Biochemist: The target is a DUF1653 domain-containing protein from Acetobacteraceae: MSEQTSQNATNEQTEHPRPGLYRHYKGGLYTVICVGQHSETEEWLVTYRSEALGSYWVRPLSMWQQSVNGVPRFAYIGEDEQKNRGV

The starting binder is a nanobody: QVQLQESGGGLVQAGGSLRLSCAGSGRSISTYDMAWFRQAPGKEREFVSSISSDGSITVYRDSVKGRFTIARDNAANAVYLQMNSLKPEDTAVYYCAAYTASKPGVYWGQGTQVTVSS

Co-folded model of the target and the binder:
């Protein structure tokens, strides 16, 4: 994770979401796995797991980073303890 | 900072019931969302259920819907998981967690063992 990027033209969002646990503003829990770039369109995409469903989903980075009424749509709450403890 | 201690685990036959408790100390849990996770040997830890700080929103893992019920009692500084119709697949260490959307950090309990035998 970089504190800052100087390339605003290639990434309008300055920081990518950290892998780990997130709270959706409606209360659900999700785990960010990684952020990747679509090789053809260059769109940044967040790959995540729904904890309630156990399935994996992808959405645009810009939608991940939105706020709803001043509250982050997805708020980082902590690391995935499984990955850290697995070392 | 909040400290969490789970209790209520044990050995139960399939089809039976257990009620887990998670007692908070050091600070009130009333401003935290609370969740239960579980981990069986050799498996990744998995989400079980969560409840929002005011109790208005509950979420369940699909495999426990209709069998498990999460509840909180902020006056008692505790959260509960009622587990009915238990199956051997529910065997795991169950962990309580507290978190808030306003800042990073998840507080975890030490876990309580649930063992479901056939």
């Amino acid at each position: 994770m970089s504190e800052q990027t100087s390339q605003n033209a290639t990434n309008e969002q300055t920081e990518h979401p950290r892998p780990g646990l997130y709270r959706h503003y409606k209360g659900g829990l999700y785990t960010v796995i990684c952020v990747g770039q679509h090789s053809e369109t260059e769109e940044w995409l967040v790959t995540y797991r729904s904890e309630a469903l156990g399935s994996y989903w992808v959405r645009p980075l810009s939608m991940w980073q939105q706020s709803v009424n001043g509250v982050p749509r997805f708020a980082y709450i902590g690391e995935d303890e499984q990955k850290n403890r697995g070392v | 900072q909040v400290q969490l201690q789970e209790s209520g685990g044990g050995l139960v036959q399939a089809g039976g019931s257990l009620r887990l408790s998670c007692a908070g100390s050091g600070r009130s849990i009333s401003t935290y969302d609370m969740a239960w996770f579980r981990q069986a040997p050799g498996k990744e830890r998995e989400f079980v259920s969560s409840i929002s700080s005011d109790g208005s929103i509950t979420v369940y893992r699909d495999s426990v819907k209709g069998r498990f019920t999460i509840a909180r009692d902020n006056a008692a500084n505790a959260v509960y998981l009622q587990m009915n119709s238990l199956k051997p697949e529910d065997t795991a260490v169950y962990y309580c967690a507290a978190y808030t959307a306003s800042k990073p950090g998840v507080y975890w309990g030490q876990g309580t063992q649930v063992t479901v035998s056939s």

How does it sit, numbering each chain sequentially rather than by an antibody scheme?

Structural biologist: All structures and binding effects here are computed, with nothing measured at the bench. In CDR1, Asp33 forms a salt bridge with the target's Arg23. In CDR3, Tyr99 lies against target Arg23, Leu29 and Ile77, Pro104 meets Tyr76, Val106 touches Ile77, and Gly105 makes a backbone-to-backbone hydrogen bond with Ile77.

The framework contributes too. Its Phe37 and Phe47 rest on target Leu29, with Phe47 also reaching Glu51 and Ala52. Binder Asp62 bonds to Ala52 through their backbones, while binder Glu44 and Arg45 touch Gln82 and Glu81, respectively.

Biochemist: What happens with P104H and G105A together in CDR3?

Structural biologist: A large predicted loss, so the starting design remains the running best. The variant has no reliable placement on the target. Both replacements alter backbone preferences where the loop meets target Tyr76 and Ile77, removing proline's constraint and glycine's freedom, but their effects can't be separated.

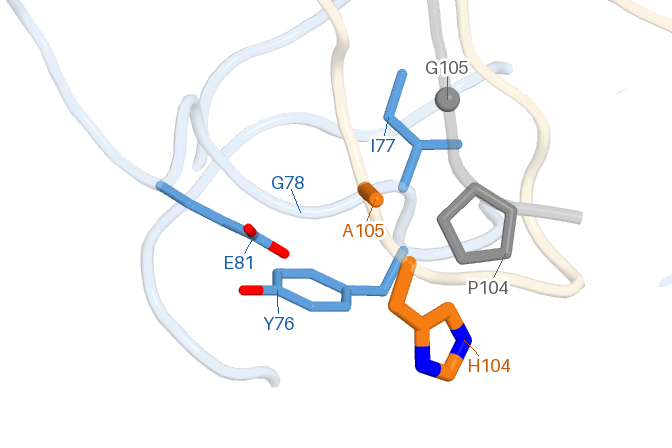
P104H and G105A near target Tyr76 and Ile77, with old side chains gray, new ones orange and target residues blue. In every panel, a dashed line is a polar contact in that particular model; the text goes by what most predictions agree on, which may be fewer bonds.

Biochemist: What about D33W in CDR1?

Structural biologist: It is predicted to impair binding and is dropped. Aspartate pairs its negative charge with target Arg23, whereas tryptophan is neutral and bulky. Losing the salt bridge is a plausible cause, though the variant's position is too uncertain to show new contacts.

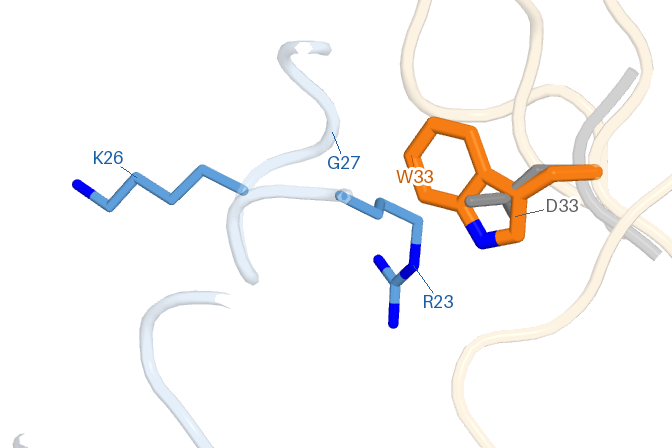
D33W with target Arg23, Lys26 and Gly27.

Biochemist: And V106I in CDR3?

Structural biologist: That brings a predicted gain and becomes the running best. Valine touches only target Ile77, while isoleucine also reaches Leu21 and Gly78. One extra carbon probably covers more of this nonpolar patch while preserving valine's branching near the backbone.

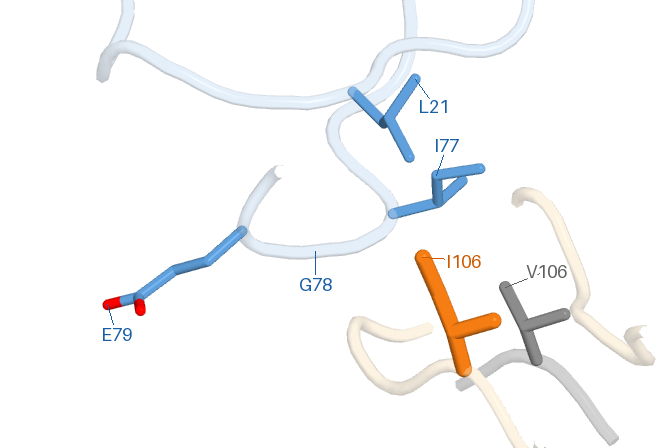
V106I with target Leu21, Ile77, Gly78 and Glu79.

Biochemist: How does S50N in CDR2 fare?

Structural biologist: It is predicted to improve binding, and joins Ile106 in the running best. Serine only grazes target Gly27, but asparagine hydrogen-bonds to its backbone. Glycine leaves that backbone accessible, and the longer amide side chain seems to span the gap.

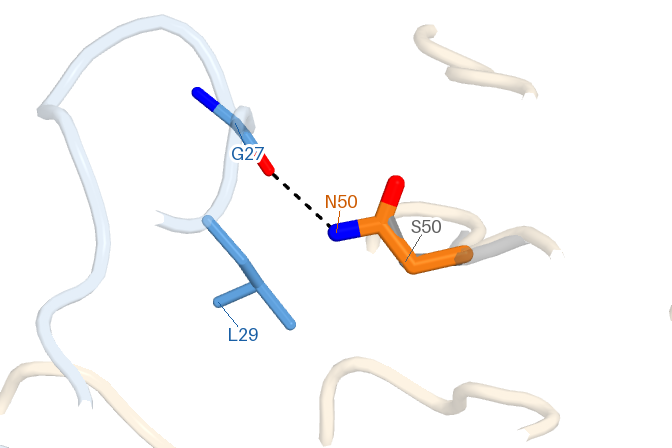
S50N with target Gly27 and Leu29.

Biochemist: Suppose N50Y is combined with I106L?

Structural biologist: The pair gives a large predicted loss and is discarded. No dependable binding arrangement emerges. Tyrosine replaces the amide bonded to target Gly27 with a large ring, and leucine shifts the branch of the side chain facing target Leu21, Ile77 and Gly78. Either could matter.

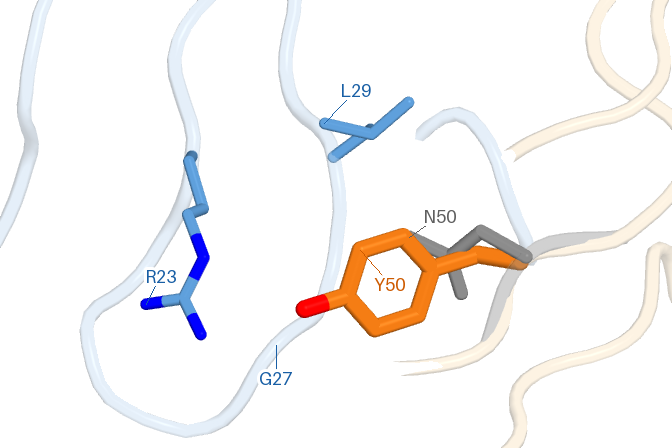
N50Y near target Arg23, Gly27 and Leu29, with the variant overlaid on the earlier design's pose.

Biochemist: What do I57Y in CDR2 and Y99F in CDR3 do together?

Structural biologist: They are predicted to impair binding, so neither is kept. Tyr57 touches target Lys26 as isoleucine does, and Phe99 retains tyrosine's contacts with target Arg23, Leu29 and Ile77. One position gains a ring and the other loses a hydroxyl, but the unchanged contacts don't explain the result.

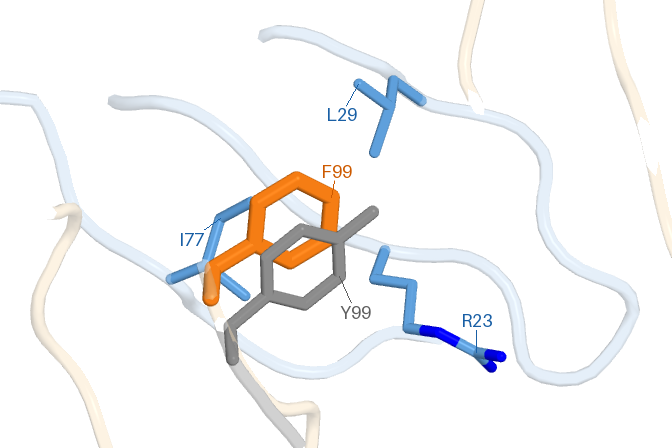
Y99F with target Arg23, Leu29 and Ile77.

Biochemist: What does D33L do?

Structural biologist: The predicted loss is large, and Asp33 stays. Leucine resembles aspartate in shape but offers target Arg23 no charge, and the complex can no longer be modelled with confidence. Together with the tryptophan result, this suggests that the missing charge matters, beyond any problem of bulk.

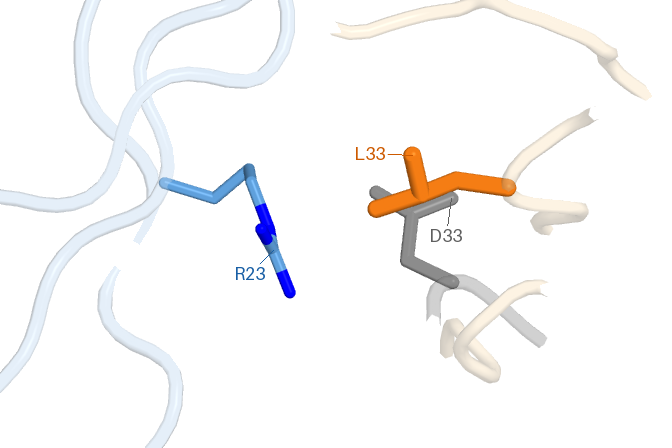
D33L with target Arg23.

Biochemist: How about Y99L?

Structural biologist: Predicted binding is essentially unchanged, and the running best keeps tyrosine. Leucine holds on to target Leu29 and Ile77 but gives up Arg23. Nearby, binder Asn50 gains contact with Leu29 as binder Phe37 loses it. An aliphatic side chain apparently serves these nonpolar neighbors about as well as a ring.

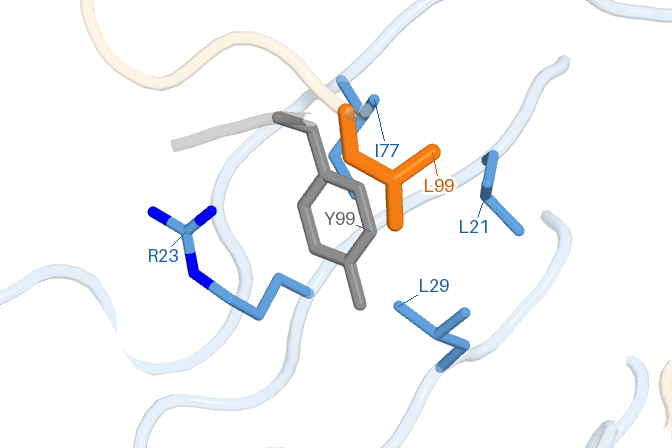
Y99L with target Leu21, Arg23, Leu29 and Ile77.

Biochemist: And Y99F alone?

Structural biologist: It makes no appreciable difference to predicted binding and isn't adopted. Phenylalanine stays against target Leu29 and Ile77, here without touching Arg23, and binder Asn50 again picks up Leu29. The hydroxyl looks dispensable, which points to I57Y, alone or in combination, as the source of the earlier pair's loss.

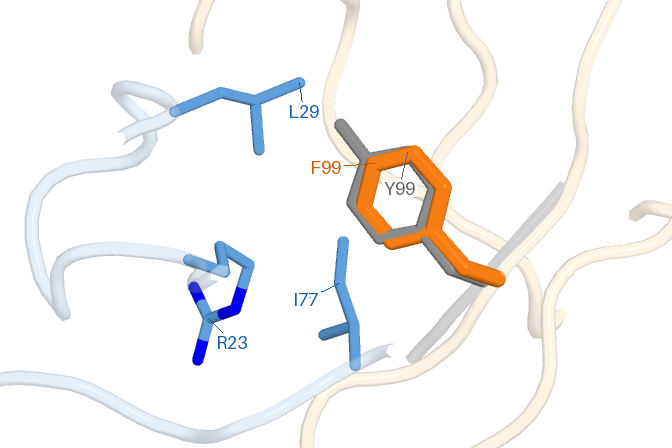
Y99F with target Arg23, Leu29 and Ile77.

Biochemist: What does N50Y do by itself?

Structural biologist: It is predicted to impair binding severely, so Asn50 remains. The hydrogen bond to target Gly27 gives way to an unresolved placement, perhaps because the ring is too large for a space that suits serine and asparagine. This replacement could account for the earlier loss with I106L, leaving that leucine's own effect unknown.

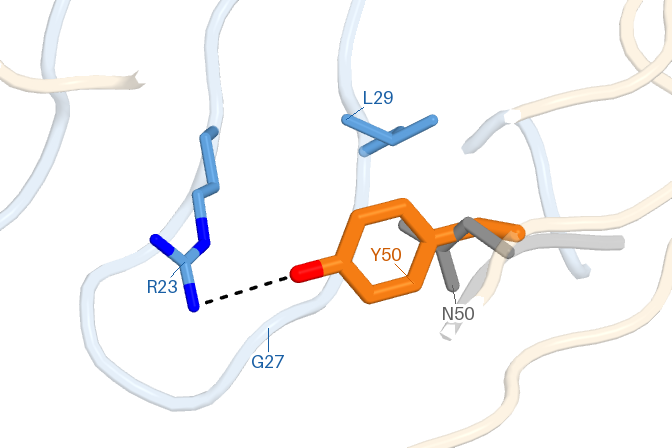
N50Y with target Arg23, Gly27 and Leu29.

Biochemist: What comes of Y99A with P104T?

Structural biologist: A large predicted loss, and both are set aside. The nanobody finds no convincing position. Alanine removes most of the side chain covering target Arg23, Leu29 and Ile77, and threonine removes the proline ring that meets target Tyr76. Reduced nonpolar packing is a reasonable guess, though neither replacement can be singled out.

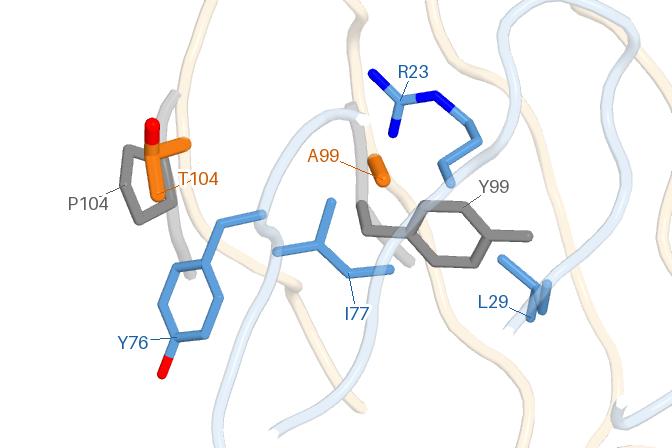
Y99A and P104T with target Arg23, Leu29, Tyr76 and Ile77.

Biochemist: How does Y99R compare?

Structural biologist: Arginine is predicted to impair binding sharply and isn't retained. There is no trustworthy arrangement to inspect, but it would put a positive charge where tyrosine meets target Leu29 and Ile77, close to the positive Arg23. Since leucine and phenylalanine are tolerated, the position seems to need a sizeable hydrophobic group.

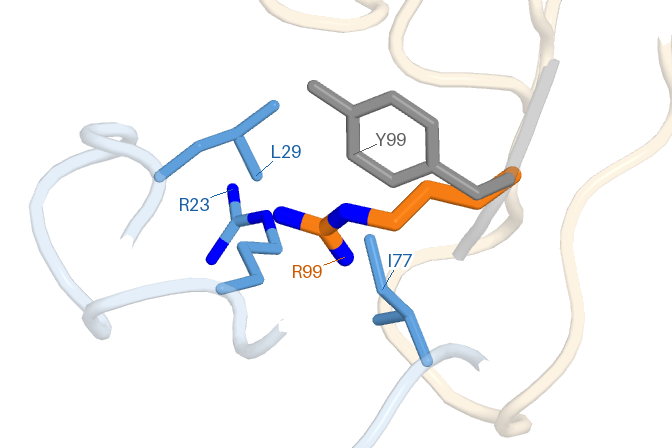
Y99R near target Arg23, Leu29 and Ile77, with the variant overlaid on the earlier design's pose.

Biochemist: What about N50L with G105Y?

Structural biologist: Together they produce a large predicted loss, leaving the running best as it is. Leu50 trades the hydrogen bond to target Gly27 for packing against Gly28 and Leu29. Tyr105 keeps the backbone bond to target Ile77, and binder Ile106 adds another, while binder Ile57 leaves Lys26. The lost polar contact or the bulk replacing glycine could be responsible.

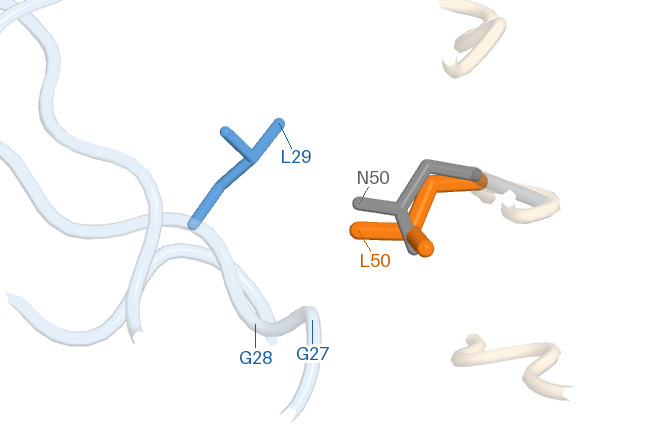
N50L with target Gly27, Gly28 and Leu29.

Biochemist: And D33Y?

Structural biologist: The predicted loss is large, so aspartate is kept. Tyrosine hydrogen-bonds to target Arg23 and lies against both it and Gly27, but the salt bridge is gone, and binder Ile106 loses touch with target Gly78. All three replacements of Asp33 remove its charge, and even a neutral hydrogen bond seems a poor substitute.

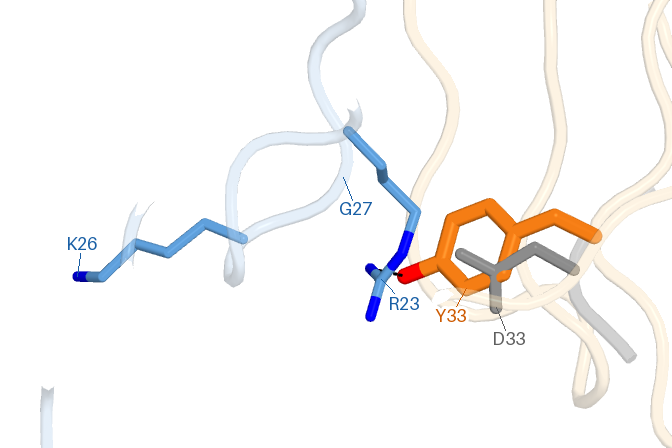
D33Y with target Arg23, Lys26 and Gly27.

Biochemist: What is the effect of T100V in CDR3?

Structural biologist: It is predicted to impair binding and isn't carried forward. Valine swaps threonine's hydroxyl for a methyl group, and both merely brush target Ile77. Binder Ala101 even gains contact with target Arg23, so the interface offers no clear explanation.

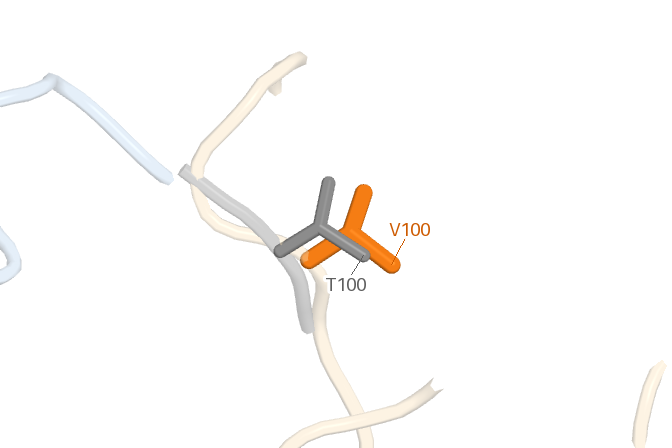
T100V, with no target residue near enough to be drawn.

Biochemist: How do S52V in CDR2 and A101R in CDR3 fare together?

Structural biologist: They yield a predicted gain, and both enter the running best. Ser52 has no consistent target contact, and valine only skims target Arg23 and Gly27. Ala101 lightly touches target Arg23 and Ala75, whereas arginine packs against Arg23 and Val71 and hydrogen-bonds to the backbone of Tyr25. Binder Ile57 loses its contact with target Lys26.

Arginine's reach may outweigh the cost of bringing its positive charge near Arg23, but neither replacement appears alone, so the credit belongs to the pair.

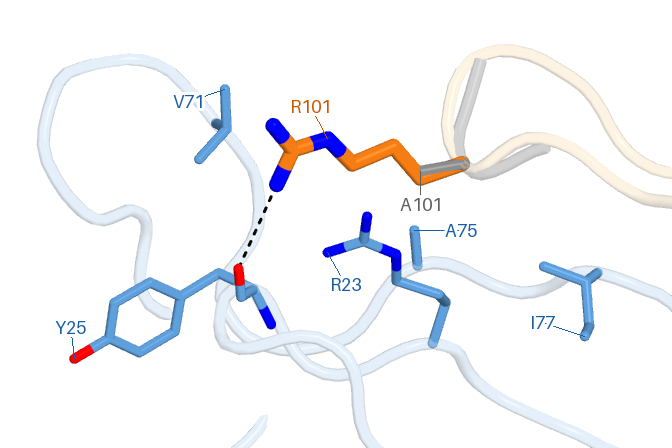
A101R with target Arg23, Tyr25, Val71, Ala75 and Ile77.

Biochemist: What happens with G105S?

Structural biologist: There is a predicted loss, and glycine stays. Serine preserves the backbone hydrogen bond to target Ile77, so the contacts don't reveal why. The loop may prefer a conformation most accessible to glycine, which would also fit the paired variants carrying alanine or tyrosine here.

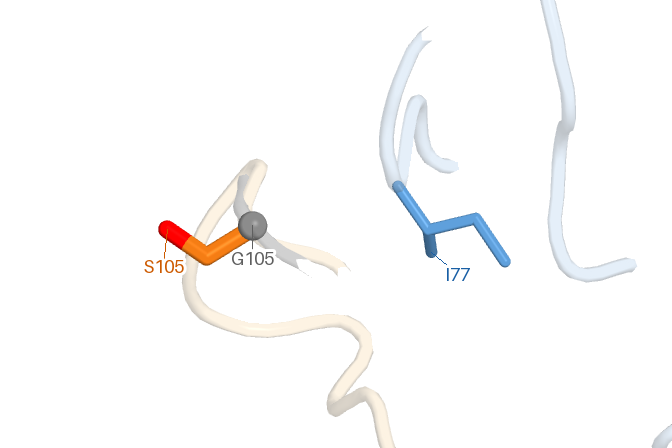
G105S with target Ile77.

Biochemist: Which design is best overall?

Structural biologist: The one carrying S50N, S52V, A101R and V106I, with a large predicted gain over the start and a confidently modelled interface: QVQLQESGGGLVQAGGSLRLSCAGSGRSISTYDMAWFRQAPGKEREFVSNIVSDGSITVYRDSVKGRFTIARDNAANAVYLQMNSLKPEDTAVYYCAAYTRSKPGIYWGQGTQVTVSS

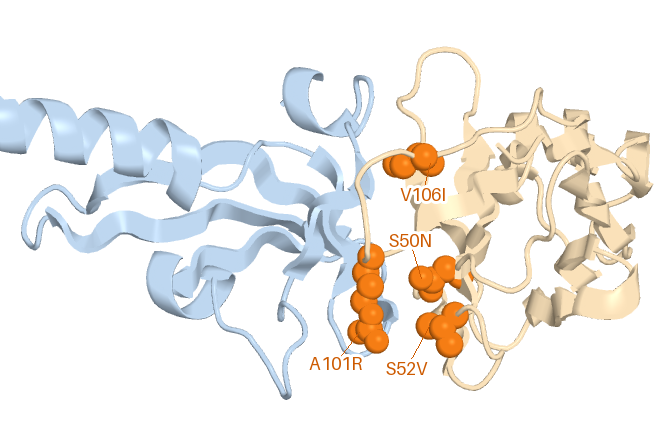
The final complex, with the target pale blue, the binder pale orange and side chains that differ from the start as orange spheres.

Biochemist: So what does this target want from a binder?

Structural biologist: The predictions favor a negative charge at binder position 33, facing target Arg23, and a compact amide at 50 to bond with the backbone of Gly27. Position 99 suits a substantial hydrophobic side chain over target Leu29 and Ile77, whether tyrosine, phenylalanine or leucine. Isoleucine is preferred to valine at 106, against target Ile77 and Gly78, and glycine to serine at 105, where the backbone bonds to Ile77. Arg101, reaching target Tyr25 and Val71, is favored in combination with Val52.

Binder Pro104 on Tyr76, Phe37 and Phe47 on Leu29, Asp62 at Ala52 and Glu44 at Gln82 complete the interface, although no variant isolates their contributions. The predictions argue against neutral replacements for Asp33, tyrosine at 50, arginine at 99, valine at 100 and side chains at 105, and more tentatively against tyrosine at 57.